# Side-chain swaps in a nanobody against a halobacterial ester cyclase

The target is an ester cyclase from Halobacteria, or possibly one domain of it.

Target sequence: MATEFEVTNKEVTQRIWDLIEDNDLDGLDEVLAEDVALRLPGQPEIRGIDGYKEYIRTYREAFPDTEIEVHDMFSDDDVVVTHFTWRATHEGEIEGIEATGNVVESPGMTLNRFENGKAVEDFNYWDNLDFFQQLGVMEPPTD

Starting nanobody, numbered sequentially along the chain: DVQLVESGGGLVQPGGSLRLSCAASESIESIGIMAWYRQGPGEQRELVAVIMTFGGGSYADSVKGRFTISRDNAKNMVYLLMSNLRPEDTAVYYCNRIAPNPWGQGTQVTVSS

Predicted structure:
Amino acid sequence: MATEFEVTNKEVTQRIWDLIEDNDLDGLDEVLAEDVALRLPGQPEIRGIDGYKEYIRTYREAFPDTEIEVHDMFSDDDVVVTHFTWRATHEGEIEGIEATGNVVESPGMTLNRFENGKAVEDFNYWDNLDFFQQLGVMEPPTD
Amino acid sequence: DVQLVESGGGLVQPGGSLRLSCAASESIESIGIMAWYRQGPGEQRELVAVIMTFGGGSYADSVKGRFTISRDNAKNMVYLLMSNLRPEDTAVYYCNRIAPNPWGQGTQVTVSS
């Protein structure tokens, strides 16, 4: 039987996903710690809620139709792990790559750790090469 | 435009190893994400490995566990360590940034007994 804290943490985790999908960055203030640590595969850790929001803003600008499908969510003690698929259309510049119009579907895993009902860690795992392949960084036919 | 010079290719027996090098004309730290591609005979150029600005590498399934991409930002170099090479790894290998940029001449890798 899950503890009361584990159920609550799963509810907060789902709210984080919903806020990101809705592009409601101000709403994140109620679910993320001010000093939250964001880890992305192959990149330096981003510390703080302002950096977290800037990362989300940058990606939501390039991918304005972002949809996040949560497949599984598991909790134990102060940790929640989410298995998800991120789906969006590449409609703006990201990483120096001009909008391609390609649809990206990227599965991933996120570990959130909680303190006092707010996420203090957001550690992410996905396949960067797969993402870039889907963006179409291969040689285009018309060049 | 960033100019890229690939080197380190050659003829090697199956099971052998090679280390490819890539020199860039501009700071690869400023450029950001770098990658290795390859083009086999009669094939389209394919993405082989990607390395994020400060380290994390990811790989095509066909080379996982055998190839290692690395970078030295201070020396402005990107590398591809290839081990346990197979005949199907025969290709011209190209280094490039992940954003559109002209290709270098590449370096030929031939795996043959």

All structures and outcomes here come from a structure prediction model, and no binding has been measured.

## Phe54→Ser/Tyr59→Phe

In the binder's CDR2, Phe54 rests against target Pro44, while Tyr59 only grazes target Leu129. The variant is predicted to bind worse than the starting design, which remains the running best. Ser54 hydrogen-bonds to the backbone of target Gly42 and meets Gln43, and Phe59 stays peripheral. The new polar contacts may not repay the loss of an aromatic ring against proline.

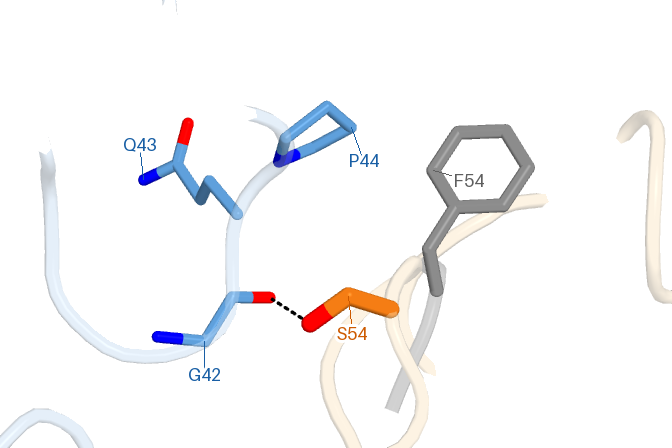
Phe54→Ser beside target Gly42, Gln43 and Pro44, with the old side chain gray, the new one orange and target residues blue. Throughout, dashed lines are the polar contacts of just the one model drawn; some don't hold up in repeat predictions, and the text doesn't count them.

## Met34→Val/Ile98→Leu

Binder Met34, in CDR1, has no lasting contact with the target, whereas Ile98, in CDR3, lies against target Ile97, Phe132 and Val137. Predicted binding is far weaker, and the swaps are dropped. The model cannot place this variant reliably. Leucine branches differently from isoleucine and may fit the hydrophobic patch poorly, though Val34 could instead disturb the nanobody's own packing.

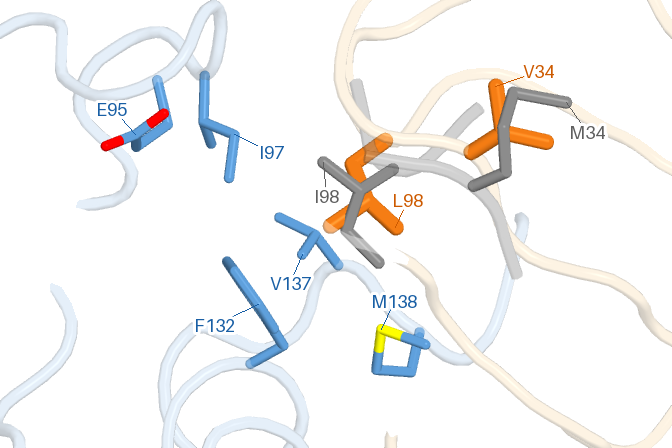
Ile98→Leu and Met34→Val with target Glu95, Ile97, Phe132, Val137 and Met138.

## Phe54→Ile/Gly55→Leu/Ile98→Thr

These swaps replace binder Phe54 at target Pro44, Gly55 at the fringe of target Gly42, and Ile98 on the hydrophobic patch. The variant ranks far worse and is set aside. No dependable complex emerges. Threonine brings a hydroxyl to a nonpolar surface, and leucine restricts a flexible glycine position, so several causes are plausible.

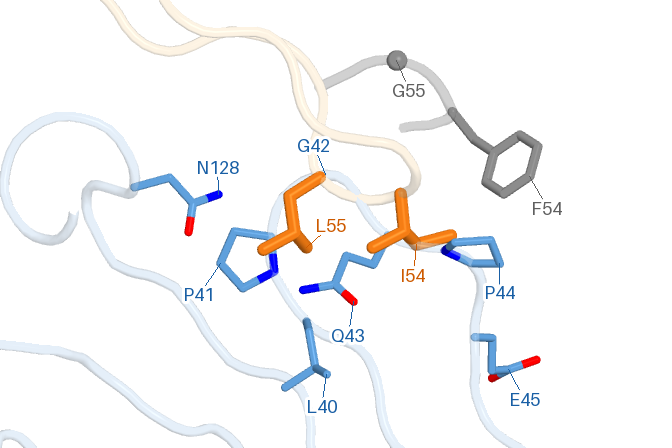
Phe54→Ile and Gly55→Leu, overlaid on the earlier pose near target Gly42, Gln43 and Pro44.

## Ile33→Phe/Ser58→Val

Ile33, in the binder's CDR1, touches target Glu95 and Phe132. Binder Ser58, in CDR2, sits against target Leu129 and hydrogen-bonds to its backbone. This pair is predicted to bind much worse, so the starting design stands. The binding mode becomes uncertain. Valine cannot make serine's side-chain hydrogen bond, and phenylalanine may be too bulky at position 33.

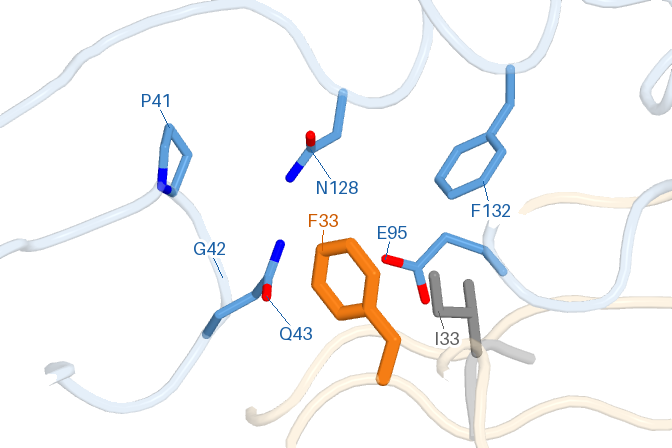
Ile33→Phe among target Gln43, Glu95, Asn128 and Phe132.

## Val50→Gly/Phe54→Val

Binder Val50, in CDR2, contacts target Leu129 and Phe132 on a helix, and Phe54 covers target Pro44. Predicted binding is much weaker, and neither swap is kept. Gly50 hardly reaches the helix, Val54 has no stable contact, and the nanobody shifts. Binder Met52 leaves target Gly42 and Asn128 for Glu95, and framework Tyr37 loses its hydrogen bond to the backbone of target Val137. Trimming both hydrophobic side chains probably removes support for the original pose.

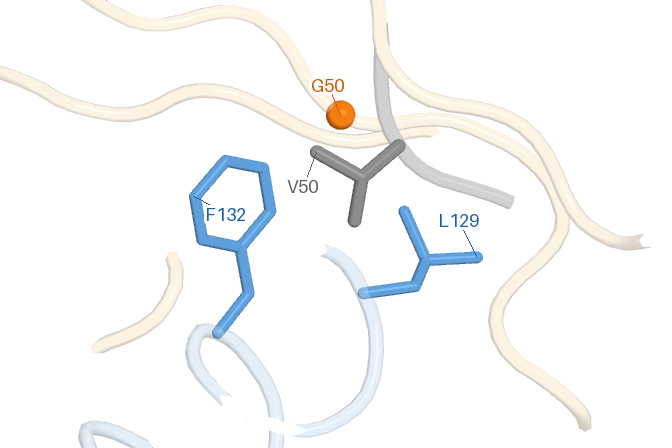
Val50→Gly next to target Leu129 and Phe132.

## Thr53→Arg/Pro100→Tyr

Neither Thr53 in the binder's CDR2 nor Pro100 in its CDR3 touches the target consistently. The variant ranks better and becomes the running best. The new side chains make no steady contact either, but binder Arg97 gains a hydrogen bond to the backbone of target Gly96. Binder Tyr37 and Ile98 lose their contacts with target Val137, and Met52 loses target Asn128. Replacing proline may let CDR3 settle differently, although the contacts do not clearly explain the gain.

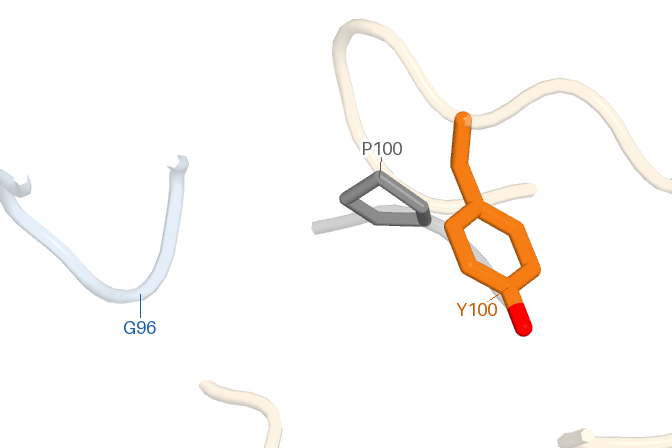
Pro100→Tyr, shown with target Gly96.

## Ile33→Thr/Tyr59→His

Binder Ile33 offers only hydrocarbon to target Glu95 and Phe132, and Tyr59 brushes target Leu129. With both replaced, predicted binding is stronger, and this variant takes over as the running best.

Thr33 keeps the Phe132 contact and hydrogen-bonds to the Glu95 backbone through both its main chain and its side chain, while His59 remains marginal. Binder Met52 gains target Glu95 and Ile98 gains target Leu135, although Ser58 loses hydrogen bonds to target Asp127 and Leu129. With a hydroxyl and a methyl group, threonine plausibly suits this boundary between a polar loop and an aromatic ring, but its effect is not isolated.

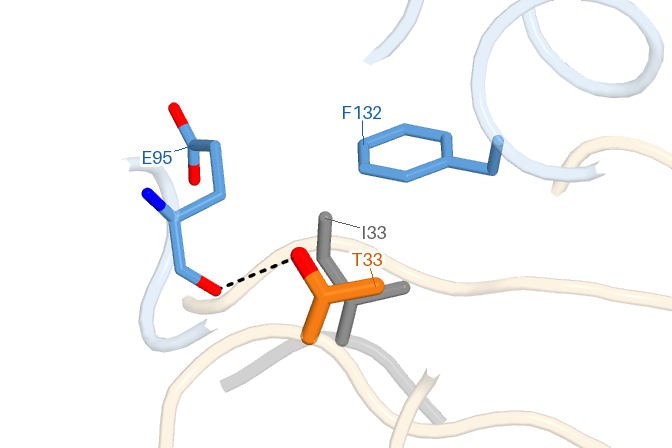
Ile33→Thr with target Glu95 and Phe132.

## Val50→Gly/Met52→Thr

Binder Val50 leans on target Leu129 and Phe132, and Met52, also in CDR2, spans target Gly42, Gln43, Glu95 and Phe132. The result ranks far below the running best and is discarded. Its placement on the target is unresolved. Shortening both side chains probably leaves a gap around Phe132.

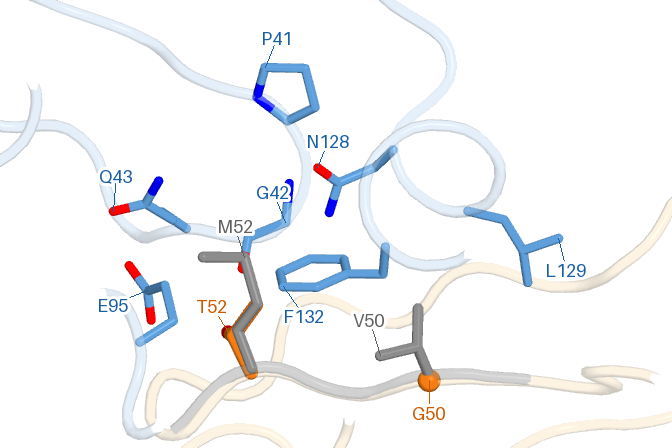
Met52→Thr and Val50→Gly, overlaid on the earlier pose with target Gly42, Gln43, Glu95, Leu129 and Phe132.

## Gly32→Ser/Gly55→Arg

Binder Gly32, in CDR1, just reaches target Glu95, and Gly55 skims target Gly42 and Gln43. The variant is predicted to bind far worse and is not retained. The model finds no convincing arrangement for it. Such light contacts explain little, but glycine permits backbone angles that other residues resist, and either loop may depend on them.

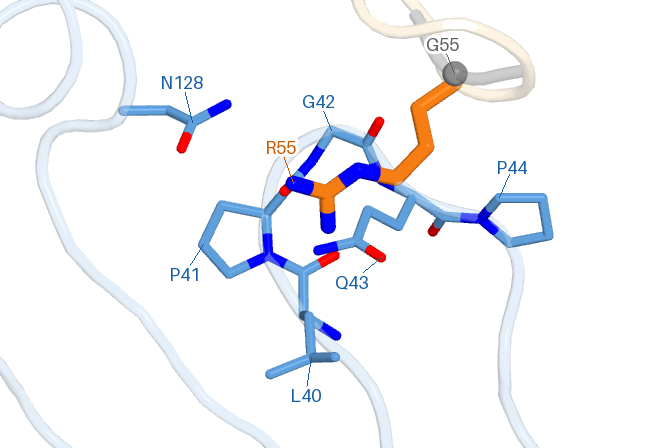
Gly55→Arg, overlaid on the earlier pose beside target Pro41, Gly42, Gln43 and Pro44.

## Gly55→Ser/Ile98→Phe/Asn101→Leu

Binder Gly55 borders target Gly42 and Gln43, Ile98 nestles against target Ile97, Phe132 and Leu135, and Asn101, in CDR3, grazes target Met138. Predicted binding is far weaker, leaving the running best unchanged. No reliable pose remains. A rigid ring may not fit where isoleucine does, though the loss of Gly55 is also a candidate.

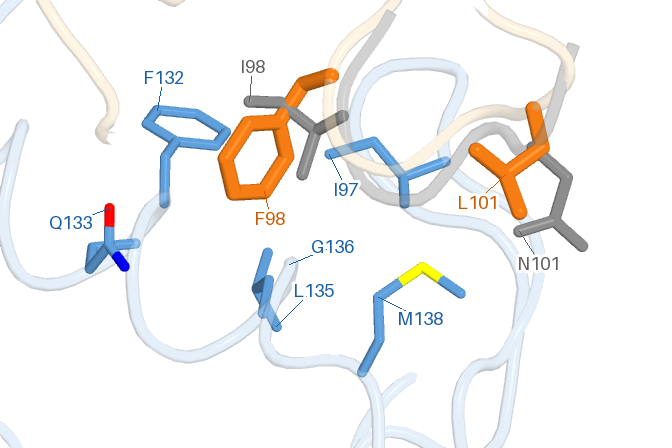
Ile98→Phe and Asn101→Leu, overlaid on the earlier pose with target Ile97, Phe132, Leu135 and Met138.

## Phe54→Ile/Ser58→Ile

Binder Phe54 lies on target Pro44, and Ser58 abuts target Asn128 and Leu129. This variant ranks worse and is not carried forward. Ile54 still meets Pro44, and Ile58 extends its contacts to target Gly42 and Phe132. Binder Thr33 gains target Ile97, while Met52 loses target Gly42. The broader contact brings no advantage, perhaps because Ile58 crowds its neighbours or Ile54 covers proline less well than a ring does.

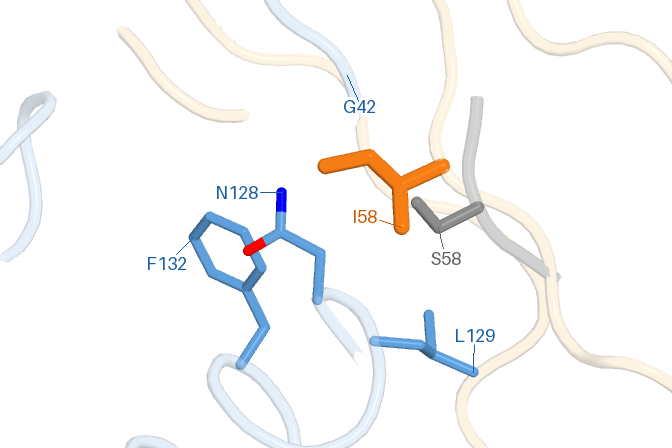
Ser58→Ile among target Gly42, Asn128, Leu129 and Phe132.

## Arg97→Tyr/Ile98→Val

In the binder's CDR3, Arg97 hydrogen-bonds to the backbone of target Gly96, and Ile98 contacts target Ile97, Phe132 and Leu135. The variant is predicted to bind much worse, and both swaps are dropped. Tyr97 makes no lasting contact, and Val98 retains only target Ile97. Binder Tyr37 picks up target Val137, but Phe54 leaves target Pro44. CDR3 appears to lose both its polar anchor and its reach to the helix.

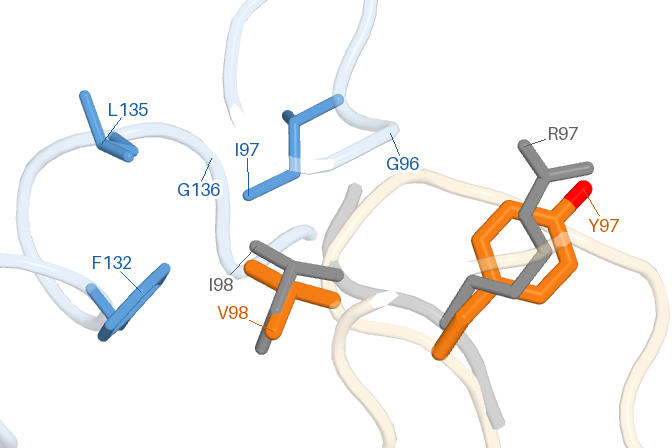
Ile98→Val and Arg97→Tyr with target Gly96, Ile97, Phe132 and Leu135.

## Gly55→Ser/Arg97→Tyr

Binder Gly55 sits at the edge of target Gly42 and Gln43, and Arg97 bonds to the backbone of target Gly96. The pair ranks far worse, so the running best holds. The complex cannot be modelled with confidence. Tyrosine probably cannot replace arginine's long, flexible hydrogen-bond donor, but both swaps have appeared in other poorly ranked variants and either could be responsible.

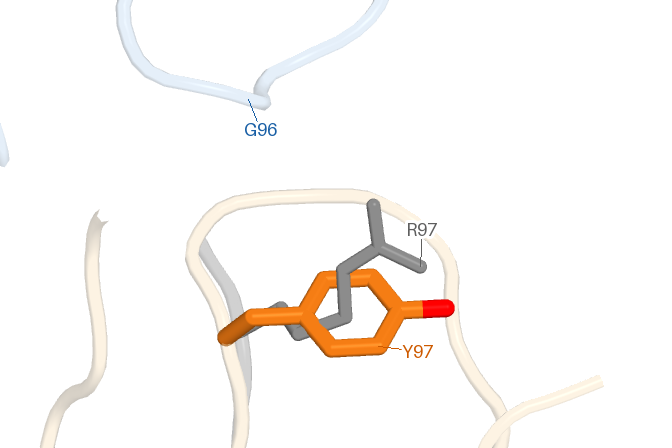
Arg97→Tyr, overlaid on the earlier pose near target Gly96.

## Val50→Phe/Ile98→Trp

Binder Val50 and Ile98 both touch target Phe132, with Val50 also meeting target Leu129 and Ile98 meeting target Ile97 and Leu135. With aromatic replacements, predicted binding is much weaker, and the variant is discarded. It has no well-defined pose. The space around Phe132 is probably too tight for one or both rings.

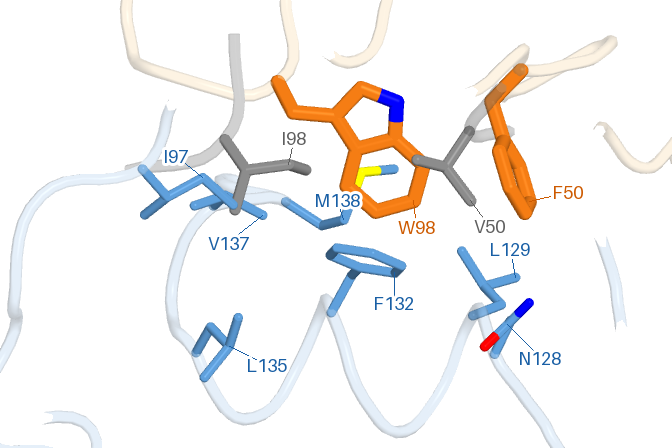
Ile98→Trp and Val50→Phe with target Ile97, Leu129, Phe132 and Leu135.

## Met52→Asn/Gly55→Ser/Ser58→Asn

Along the binder's CDR2, Met52 bridges target Gly42, Gln43, Glu95 and Phe132, Gly55 skirts the Gly42 loop, and Ser58 meets target Asn128 and Leu129. The variant ranks far worse and goes no further. The model settles on no clear binding mode. Asparagine is shorter and more polar than methionine and may fail to bridge these surfaces, although the other swaps could contribute.

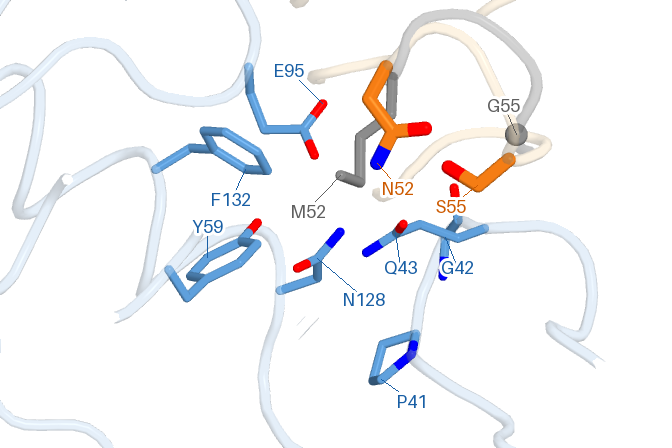
Met52→Asn and Gly55→Ser, overlaid on the earlier pose with target Gly42, Gln43, Glu95 and Phe132.

## Thr33→Ala/Ala99→Val

Binder Thr33 hydrogen-bonds to the backbone of target Glu95 and touches Phe132. Ala99, in CDR3, lightly contacts target Ile97, Thr100, Leu135 and Gly136. The variant is predicted to bind worse and is not adopted.

Ala33 keeps the main-chain bond and the Phe132 contact but has no hydroxyl to offer. Val99 presses on target Ile97, while binder Ile98 loses target Leu135 and Phe54 loses target Pro44. Binder Tyr37 and Asn96 gain target Met138, and Arg53 bonds to target Glu95. These gains seem not to offset the missing hydroxyl or the altered packing.

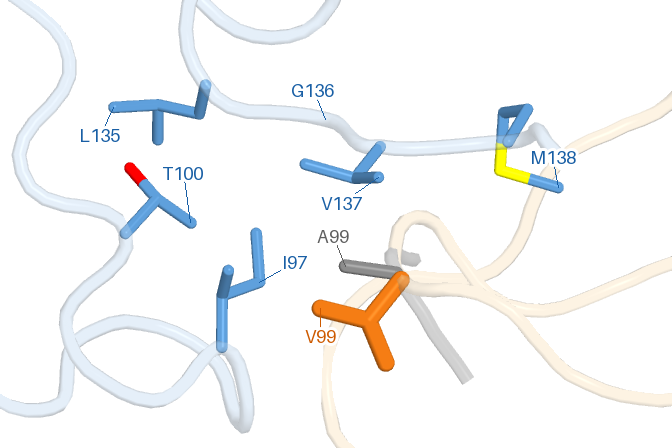
Ala99→Val near target Ile97, Thr100, Leu135 and Gly136.

## Ile31→Leu/Gly56→Thr/His59→Tyr

All of these binder residues are peripheral: Ile31 in CDR1 grazes target Glu95 and Gly96, while in CDR2 Gly56 grazes target Gly42 and His59 grazes target Leu129. Predicted binding is stronger, making this the running best.

Leu31 and the restored Tyr59 stay marginal, but Thr56 forms a main-chain hydrogen bond with the Gly42 backbone, as binder Met52 loses that residue. Binder Thr33 trades its side-chain bond to the Glu95 backbone for bonds to the Glu95 side chain, which the backbone of binder Arg53 also engages. Firmer attachment to both target loops is a likely explanation, though no single swap can be credited.

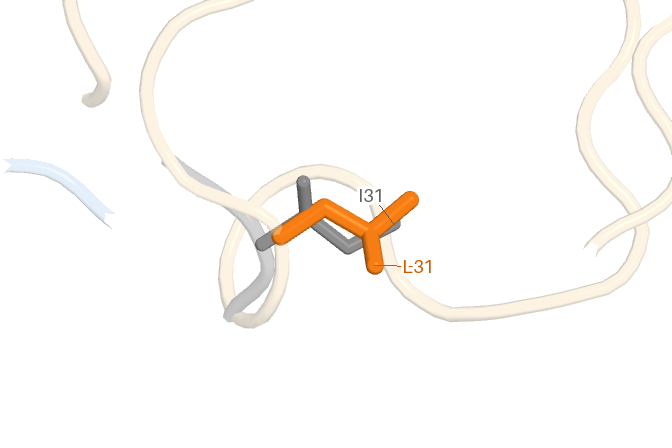
Ile31→Leu, with no target residue near enough to be drawn.

## Leu31→Thr/Val50→Ser

Binder Leu31 lies at the margin of target Glu95 and Gly96, and Val50 rests on target Phe132. The variant ranks far worse, and neither swap is kept. Its pose is uncertain. A small polar serine is probably a poor partner for the aromatic ring, although Thr31 may also matter.

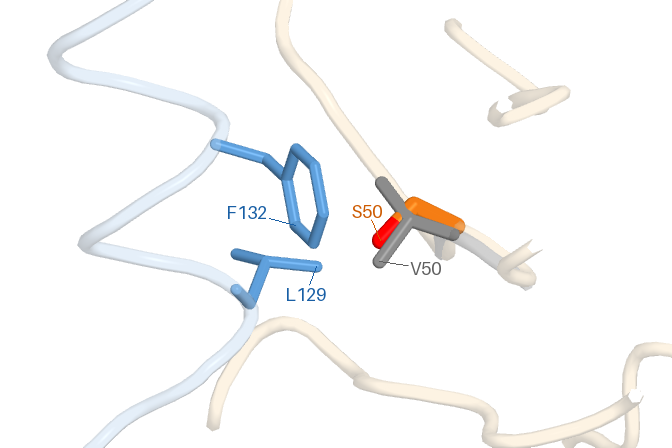
Val50→Ser, overlaid on the earlier pose beside target Leu129 and Phe132.

## The resulting design

The best design overall carries Ile31→Leu/Ile33→Thr/Thr53→Arg/Gly56→Thr/Pro100→Tyr. It is predicted to bind far better than the starting nanobody, and its interface is modelled with confidence.

Final sequence: DVQLVESGGGLVQPGGSLRLSCAASESIESLGTMAWYRQGPGEQRELVAVIMRFGTGSYADSVKGRFTISRDNAKNMVYLLMSNLRPEDTAVYYCNRIAYNPWGQGTQVTVSS

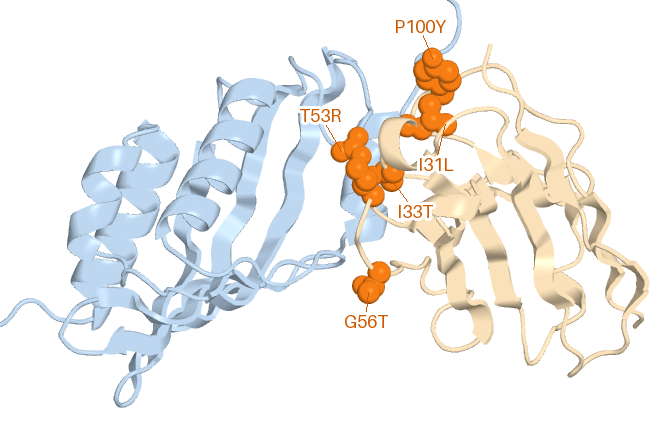
The final complex, with the target pale blue, the binder pale orange and side chains that differ from the start as orange spheres.

## What the target asks of a binder

The predictions favor medium-sized aliphatic side chains around target Phe132 and its helix. Binder Val50 and Met52 touch the ring, Ile98 joins it to target Ile97 and Leu135, and framework Leu47 covers target Leu129 and Gln133.

Around this centre, they favor hydrogen bonds to the target's loops. Target Glu95 is held by binder Thr33 and by Arg53, which forms a salt bridge with it in the final model. Binder Arg97 bonds to the backbone of target Gly96, and the main chain of Thr56 to that of target Gly42. A small hydroxyl-bearing residue suits binder position 58, where serine bonds to target Asn128.

Because swaps always come in combinations, the cautions for individual positions are inferences. Every variant that alters binder Val50, Met52, Gly55, Arg97 or Ile98 ranks far worse, and none that replaces Phe54 or Ser58 improves. The predictions therefore favor keeping those residues, and avoiding both bulky rings and shortened or polar side chains at positions 50 and 98 beside target Phe132.